Mutating an antibody Fv against thioredoxin

The target was thioredoxin from Ignavibacteriota: MKLTAIKDSEFEREVLNAGGLVIANLWAPWSRPSRIALSILEQIGDRHAADLKIVTVNVDKNEKTAKDFGVNKIPTLLFFEGGKLVDRAHGISSLKYLEARINLLISAPASPAMIPQFQSP

The starting Fv, with its heavy chain (HC) and light chain (LC) each numbered sequentially: VH: EVKLQESGPSLVKPSQTLSLTCSVTGDSVKFWSWSWIRQFPGNRLEYMGFVLYDGSTNYNPSLKSRISITRDTSKNQYYLDLNSVTTEDTAVYYCANDPGPYWGQGTTVTVSS VL: DIELTQSPATLSVTPGNSVSISCRASQSLYFFEDIYMLFWYQQKSHESPRLLIKYATTLESGIPSRFSGSGSGTDFTLSINSVETEDLAVYFCQQDLLYDVTFGGGTKLEIK

Here is the predicted structure of the unmutated complex.
């Protein structure tokens, strides 16, 4: 599965207005750690294509997203559920634990106990 | 400005361990990736390996039984150890922050009896 | 391993003429988006390599505009328009996708 590259102008549509779990990967071609992380995310995307949307943001070309979320080191992953930032992860070693966390988030049941009774605006 | 400088012996006997130091200024070895590259007589370049900011390493398969790349973040240095050298290890050794532009000046190491 | 084959091995040129150096990879150097992890270096006698071109086509800061890079996939070219005597050097391509970093065999540019 190829990851979807997005521009700053597309972030709201592709991440904030998307349903479900979205991971935004902030990277740059001059950073080998961020290139390694991107390669790992391609493998994760292949395994979880039905449950997970992964987008990438090249921070050399898209400075606004990094600024808006206070990202000053790469790689950085931003986790969104229903358009809300719920977690972030830095560095390569965190991607080993990332798959474990993704699996927990994907396998979280939508049980009656987890569906809010007050979901009206 | 990032600067890299190699240091170590210029002459090593066969079967010994070649040990080199790269001193880094202008950035920290706690970030990015840091590599060793060597150039044989006749100009051929060989990428030897790198160490990442978390201490993890990756080595050229042709060297993996003999090579070790380590770092000392308190001294802002990283190191090459190449075990069991032969005359075929005679080369100019470079440290680098890859992919370029920051290369050291290079240090010539001769392996000879 | 990704092999890089440079051609020609040696190139002789009169100043003012243009030259091209080829680098062919044994597999695609595409990484992501429009980025190819192919780099060109110049090495003058008794110096360390100097980066000329990054990502196949991007001129490194401070490098004269007579140098340019082109190509995609597996086939890449370094071009020197209007060669100057100071361009006497050996030129190398490098690929650096992730873990497997390799160099081409080099092209010696001689000035007539």

All structures and binding outcomes here were computed, and none was measured experimentally.

Trial 1, LC F32G, weakened the modelled interaction. The phenylalanine in CDR-L1 had rested against target L3, A5, W27, L38 and T56, a largely hydrophobic patch. Glycine kept no stable contact, and a backbone hydrogen bond from LC L97 to target R35 also disappeared. LC E33 now touched target W27, apparently a poor substitute for a whole ring. The starting design was kept.

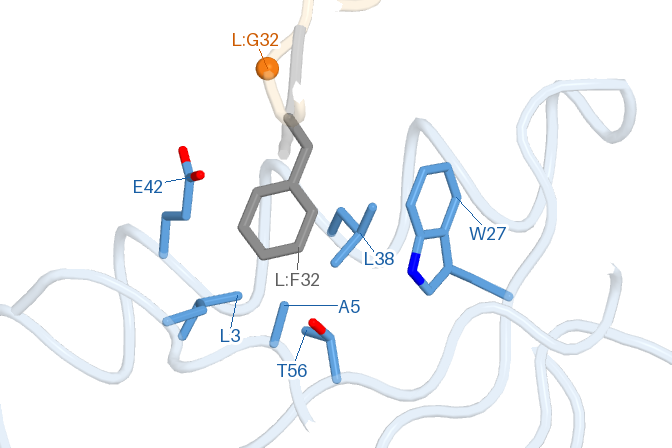
LC F32G beside target L3, A5, W27, L38 and T56, with the old side chain gray, the new one orange and target residues blue. In every panel, a dashed line is a polar contact in that particular model; the text goes by what most predictions agree on, which may be fewer bonds.

Trial 2 combined HC F31G+P99A, and the modelled interaction got stronger. In CDR-H1, F31 had only grazed target K73, so glycine gave up little. In CDR-H3, P99 had skimmed target W30 and R35, whereas alanine settled against W30. Replacing a rigid proline may have let the loop fit the tryptophan better, although neither mutation was tested alone. Both were carried forward.

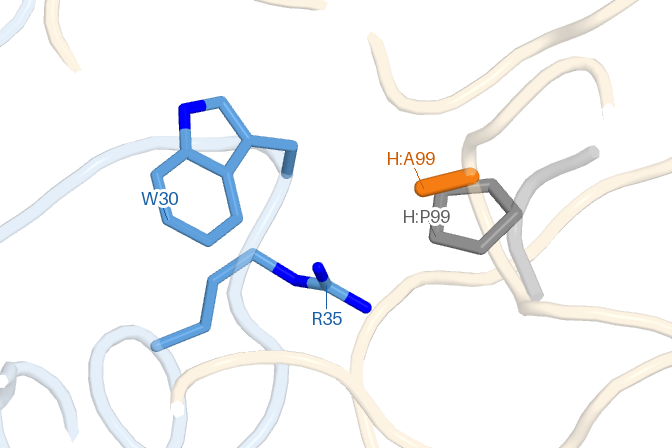
HC P99A with target W30 and R35.

With HC A99V + LC M37T in trial 3, the modelled interaction became weaker. Valine still met target W30, but threonine in CDR-L1 hardly reached target R35, which the longer methionine had lain against. The LC L97 hydrogen bond to that arginine was lost too. Poorer support for the arginine is a plausible cause, though the valine could have contributed. Neither mutation was kept.

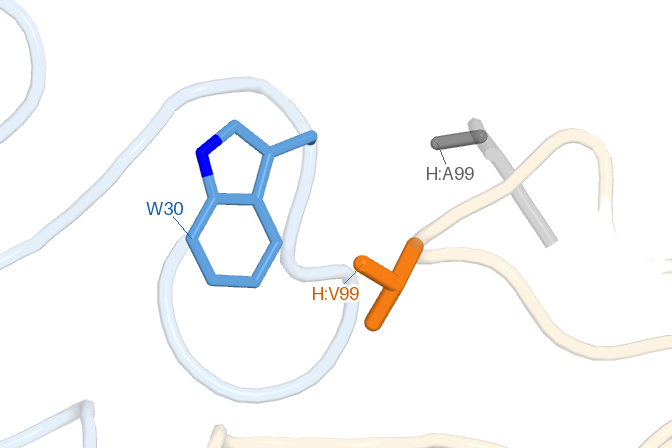
HC A99V near target W30, with the old binder superimposed on the new pose.

Trial 4, LC L98D, made the modelled interaction much weaker. This CDR-L3 leucine had contacted R35 and I36 on a target helix while its backbone hydrogen-bonded to target R32. Aspartate held none of these contacts, and neighbouring LC L97 lost its bond to target R35. An acid might look attractive near arginines, but this spot probably needed a nonpolar side chain against the isoleucine. Leucine stayed.

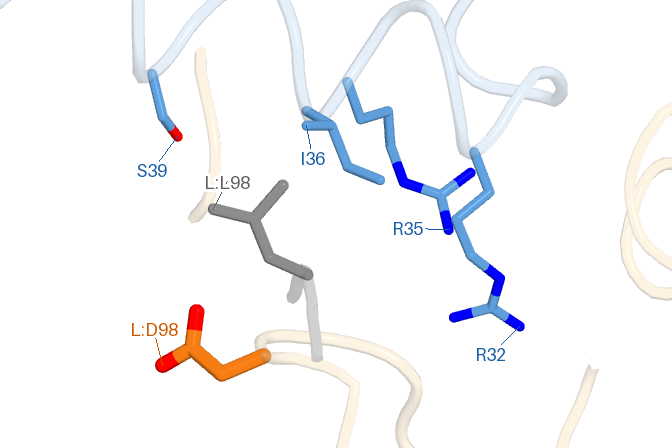
LC L98D with target R32, R35, I36 and S39.

In trial 5, LC F31Y+Y55S left the modelled interaction far weaker than in the best design so far. LC F31 had nestled among target W27, R35 and L38, and Y55 in CDR-L2 had covered target P29. The variant could not be placed reliably on the target, so its contacts are unknown. The added hydroxyl, the missing ring or both could have been responsible. The pair was dropped.

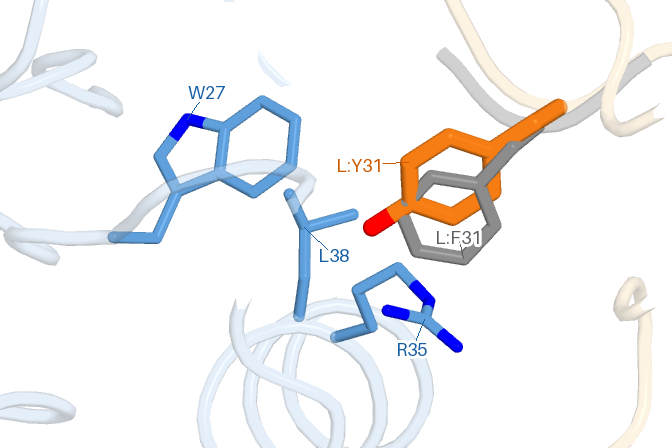
LC F31Y near target W27, R35 and L38, with the variant superimposed on the earlier design's pose.

Trial 6 tested HC S56L, and the modelled interaction was essentially unchanged. The CDR-H2 serine had made no consistent contact, and leucine merely brushed target I36. Extra hydrophobic bulk at the rim presumably buried too little surface to matter, and serine was retained.

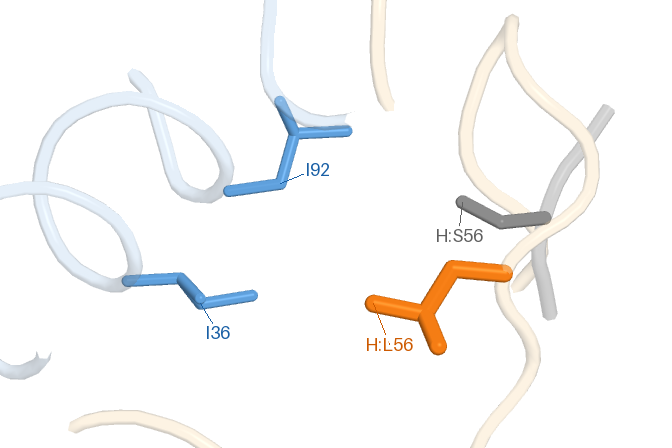
HC S56L with target I36 and I92.

LC F32V+L98Y, in trial 7, weakened the modelled interaction greatly. Valine still reached target W27 and L38 but let go of L3, A5 and T56. Tyrosine lay against target S39, giving up the leucine's contacts with target R32, R35 and I36. HC L52 picked up target I36, while LC L97 lost its bond to target R35. Two well-fitted spots seem to have been disturbed at once, and both mutations were discarded.

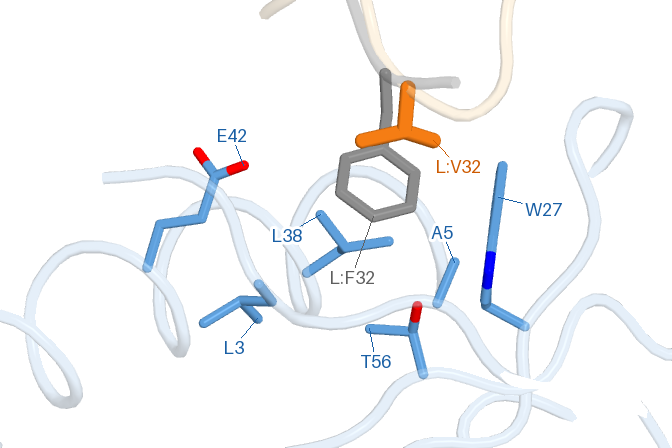
LC F32V with target L3, A5, W27, L38 and T56.

Trial 8 introduced HC W32Q + LC E33D, which strengthened the modelled interaction. The CDR-H1 tryptophan had leaned on target W30. Glutamine preserved that contact and also met target S31, forming a hydrogen bond with it. LC D33 touched target A5 as the glutamate had, and HC L52 slipped away from target P33. A slim, polar amide may suit this target loop, but the gain cannot be assigned to either mutation alone. This became the best design so far.

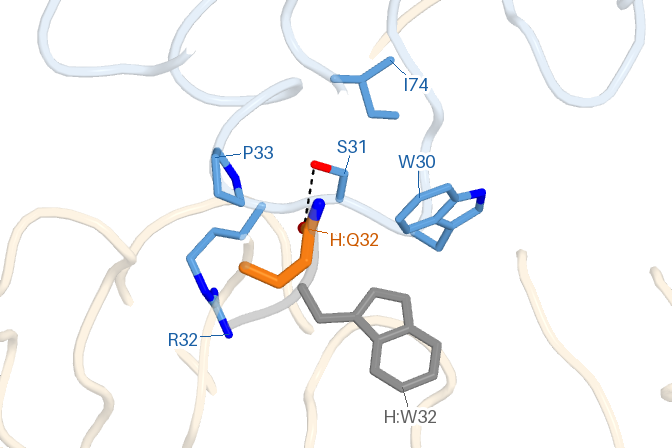
HC W32Q with target W30, S31, R32, P33 and I74.

After LC F32H in trial 9, the modelled interaction was stronger again. Histidine maintained the phenylalanine's contacts with target L3, A5, W27, L38 and T56, and added a hydrogen bond to T56. Next door, LC D33 gained a salt bridge to target K61. The imidazole likely worked because it remained a flat ring while offering a nitrogen to the patch's polar threonine. The mutation was carried forward.

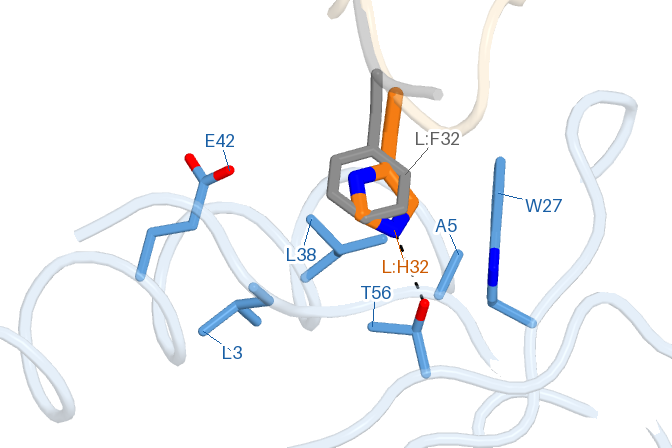
LC F32H with target L3, A5, W27, L38 and T56.

Trial 10, HC Q32D + LC Y99M, left the modelled interaction about level. In the best design so far, HC Q32 touched target W30, S31 and P33, and hydrogen-bonded to S31 and the backbone of target I74. Aspartate lost all of this, while methionine took over the CDR-L3 tyrosine's contact with target I36. The contacts do not explain why such a loss cost so little. The pair was not adopted.

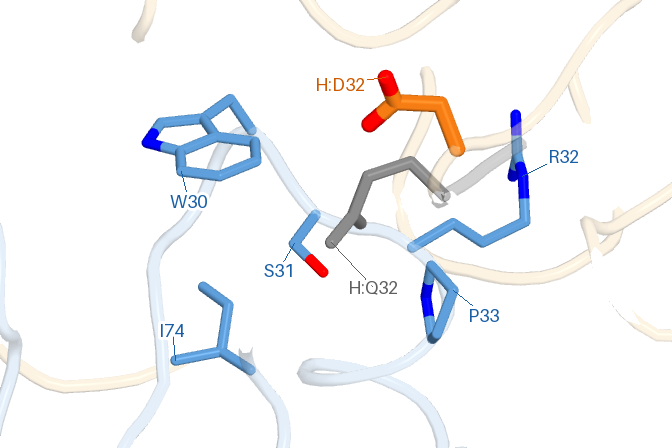
HC Q32D with target W30, S31, R32, P33 and I74.

Trial 11 paired HC F50A + LC Y55V, and a much weaker modelled interaction followed. HC F50 had flanked target R32, which alanine no longer reached. LC Y55 had covered target P29 and hydrogen-bonded to the backbone of target W30, whereas valine only grazed the proline. HC S33 also lost its bond to target R32, and HC Q32 lost its bond to target S31 and its contact with P33. Removing both rings probably loosened the surrounding interface, and the variant was set aside.

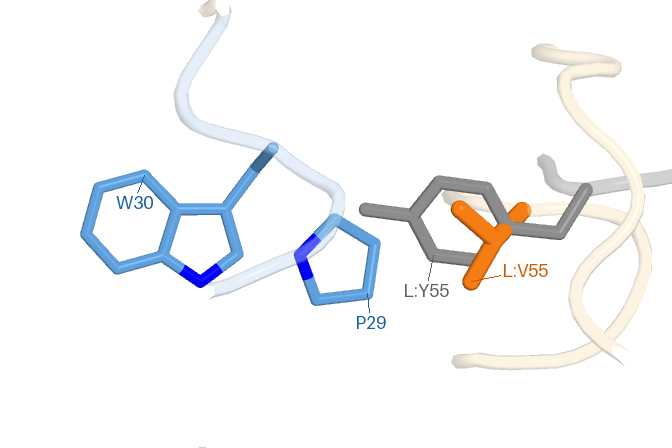
LC Y55V with target P29 and W30.

With LC F31Q+M37D in trial 12, the modelled interaction weakened sharply. Glutamine traded the ring's contacts with target W27, R35 and L38 for a marginal touch on R35. Aspartate formed a salt bridge with that arginine but lacked the methionine's contact with target P29. HC Y47 lost its hydrogen bond to target R32, and HC Q32 and A99 parted from target P33 and W30, respectively. The new charge pair apparently could not repay the lost packing, and neither mutation was kept.

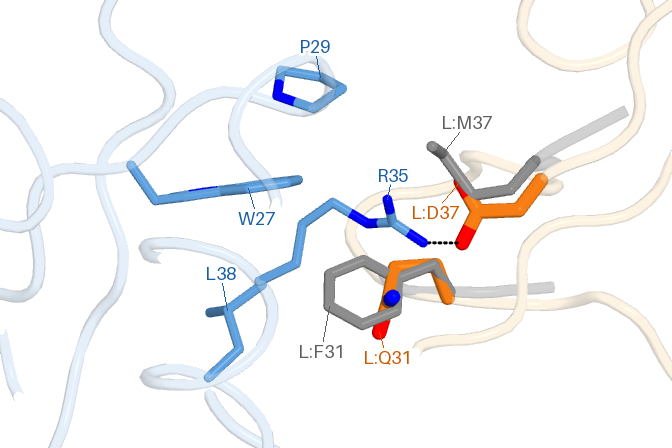
LC F31Q+M37D with target W27, P29, R35 and L38.

Trial 13, LC M37L+Y55A, also gave a far weaker modelled interaction. Leucine held target R35 but not P29. Alanine touched that proline but lacked the tyrosine's hydrogen bond to the target W30 backbone. HC S33 gained contact with target P33, but HC Q32 lost it along with its bond to target S31, and HC A99 left target W30. The pair was rejected. Every replacement of LC Y55 accompanied a large setback, suggesting that it mattered, though it was never changed alone.

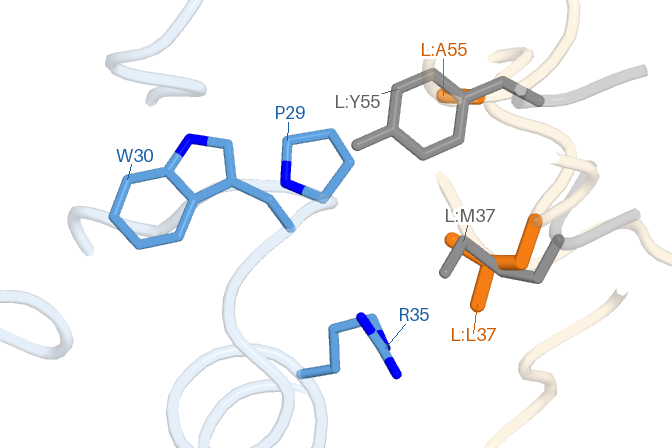
LC M37L+Y55A with target P29, W30 and R35.

In trial 14, LC H32R made the modelled interaction weaker. Arginine stayed against target W27 and L38 and formed a salt bridge with target E42, but abandoned L3, A5 and T56, including the hydrogen bond. LC D33 lost target A5 and K61, and LC I35 lost target W27. As with glycine and valine, the likely problem was that the patch no longer had a ring covering it. Histidine stayed.

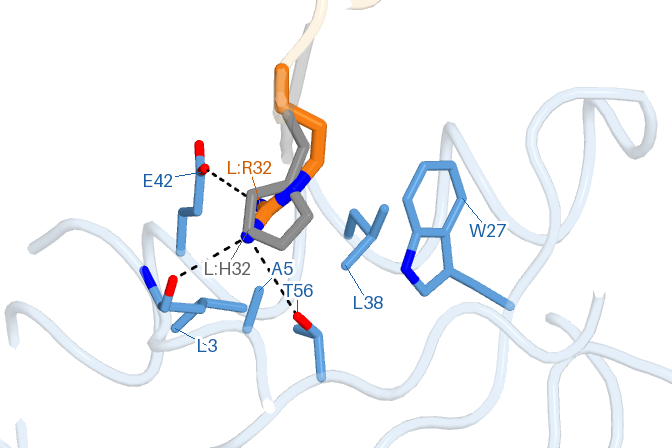
LC H32R with target L3, A5, W27, L38, E42 and T56.

The best design overall came from trial 9 and carried HC F31G+W32Q+P99A and LC F32H+E33D. Its modelled interaction was much stronger than the starting design's, and its interface was predicted with confidence.

Its sequence: VH: EVKLQESGPSLVKPSQTLSLTCSVTGDSVKGQSWSWIRQFPGNRLEYMGFVLYDGSTNYNPSLKSRISITRDTSKNQYYLDLNSVTTEDTAVYYCANDAGPYWGQGTTVTVSS VL: DIELTQSPATLSVTPGNSVSISCRASQSLYFHDDIYMLFWYQQKSHESPRLLIKYATTLESGIPSRFSGSGSGTDFTLSINSVETEDLAVYFCQQDLLYDVTFGGGTKLEIK

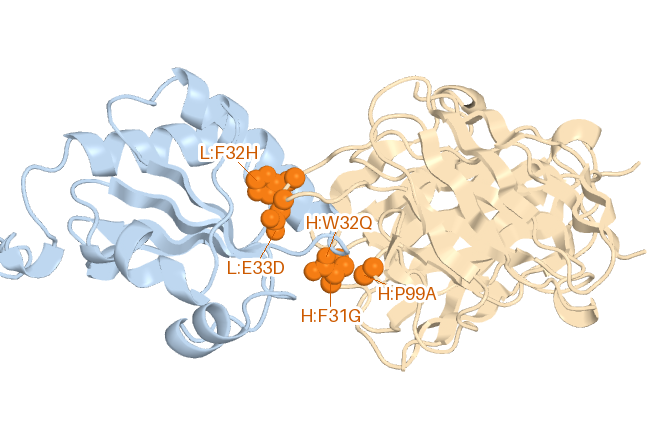
The whole final complex, with the target pale blue, the binder pale orange and side chains that differ from the start as orange spheres.

For this thioredoxin, the predictions favored a binder that surrounded target R32 and R35 with both polar partners and nonpolar packing. HC D98 and LC D96 supplied salt bridges, and HC S33, HC Y47 and the CDR-L3 backbone supplied hydrogen bonds. HC F50 and LC F31, M37 and L98 provided the hydrophobic walls, with HC Y53 nearby against target P33, G91 and I92. The two acids and HC S33, Y47 and Y53 were never mutated, so their value is inferred from contacts alone.

The predictions also favored a flat ring at LC 32, with histidine the best tried, and tyrosine at LC 55 for target P29 and W30. Alanine at HC 99 and glutamine at HC 32 suited the loop around target W30, though each arrived with another mutation and the glutamine was lost in one pair at no clear cost. They disfavored shrinking the rings at LC 32, LC 55 and HC 50, putting aspartate or tyrosine at LC 98, and trading close packing for a new salt bridge, with the caution that much of this evidence came from paired mutations.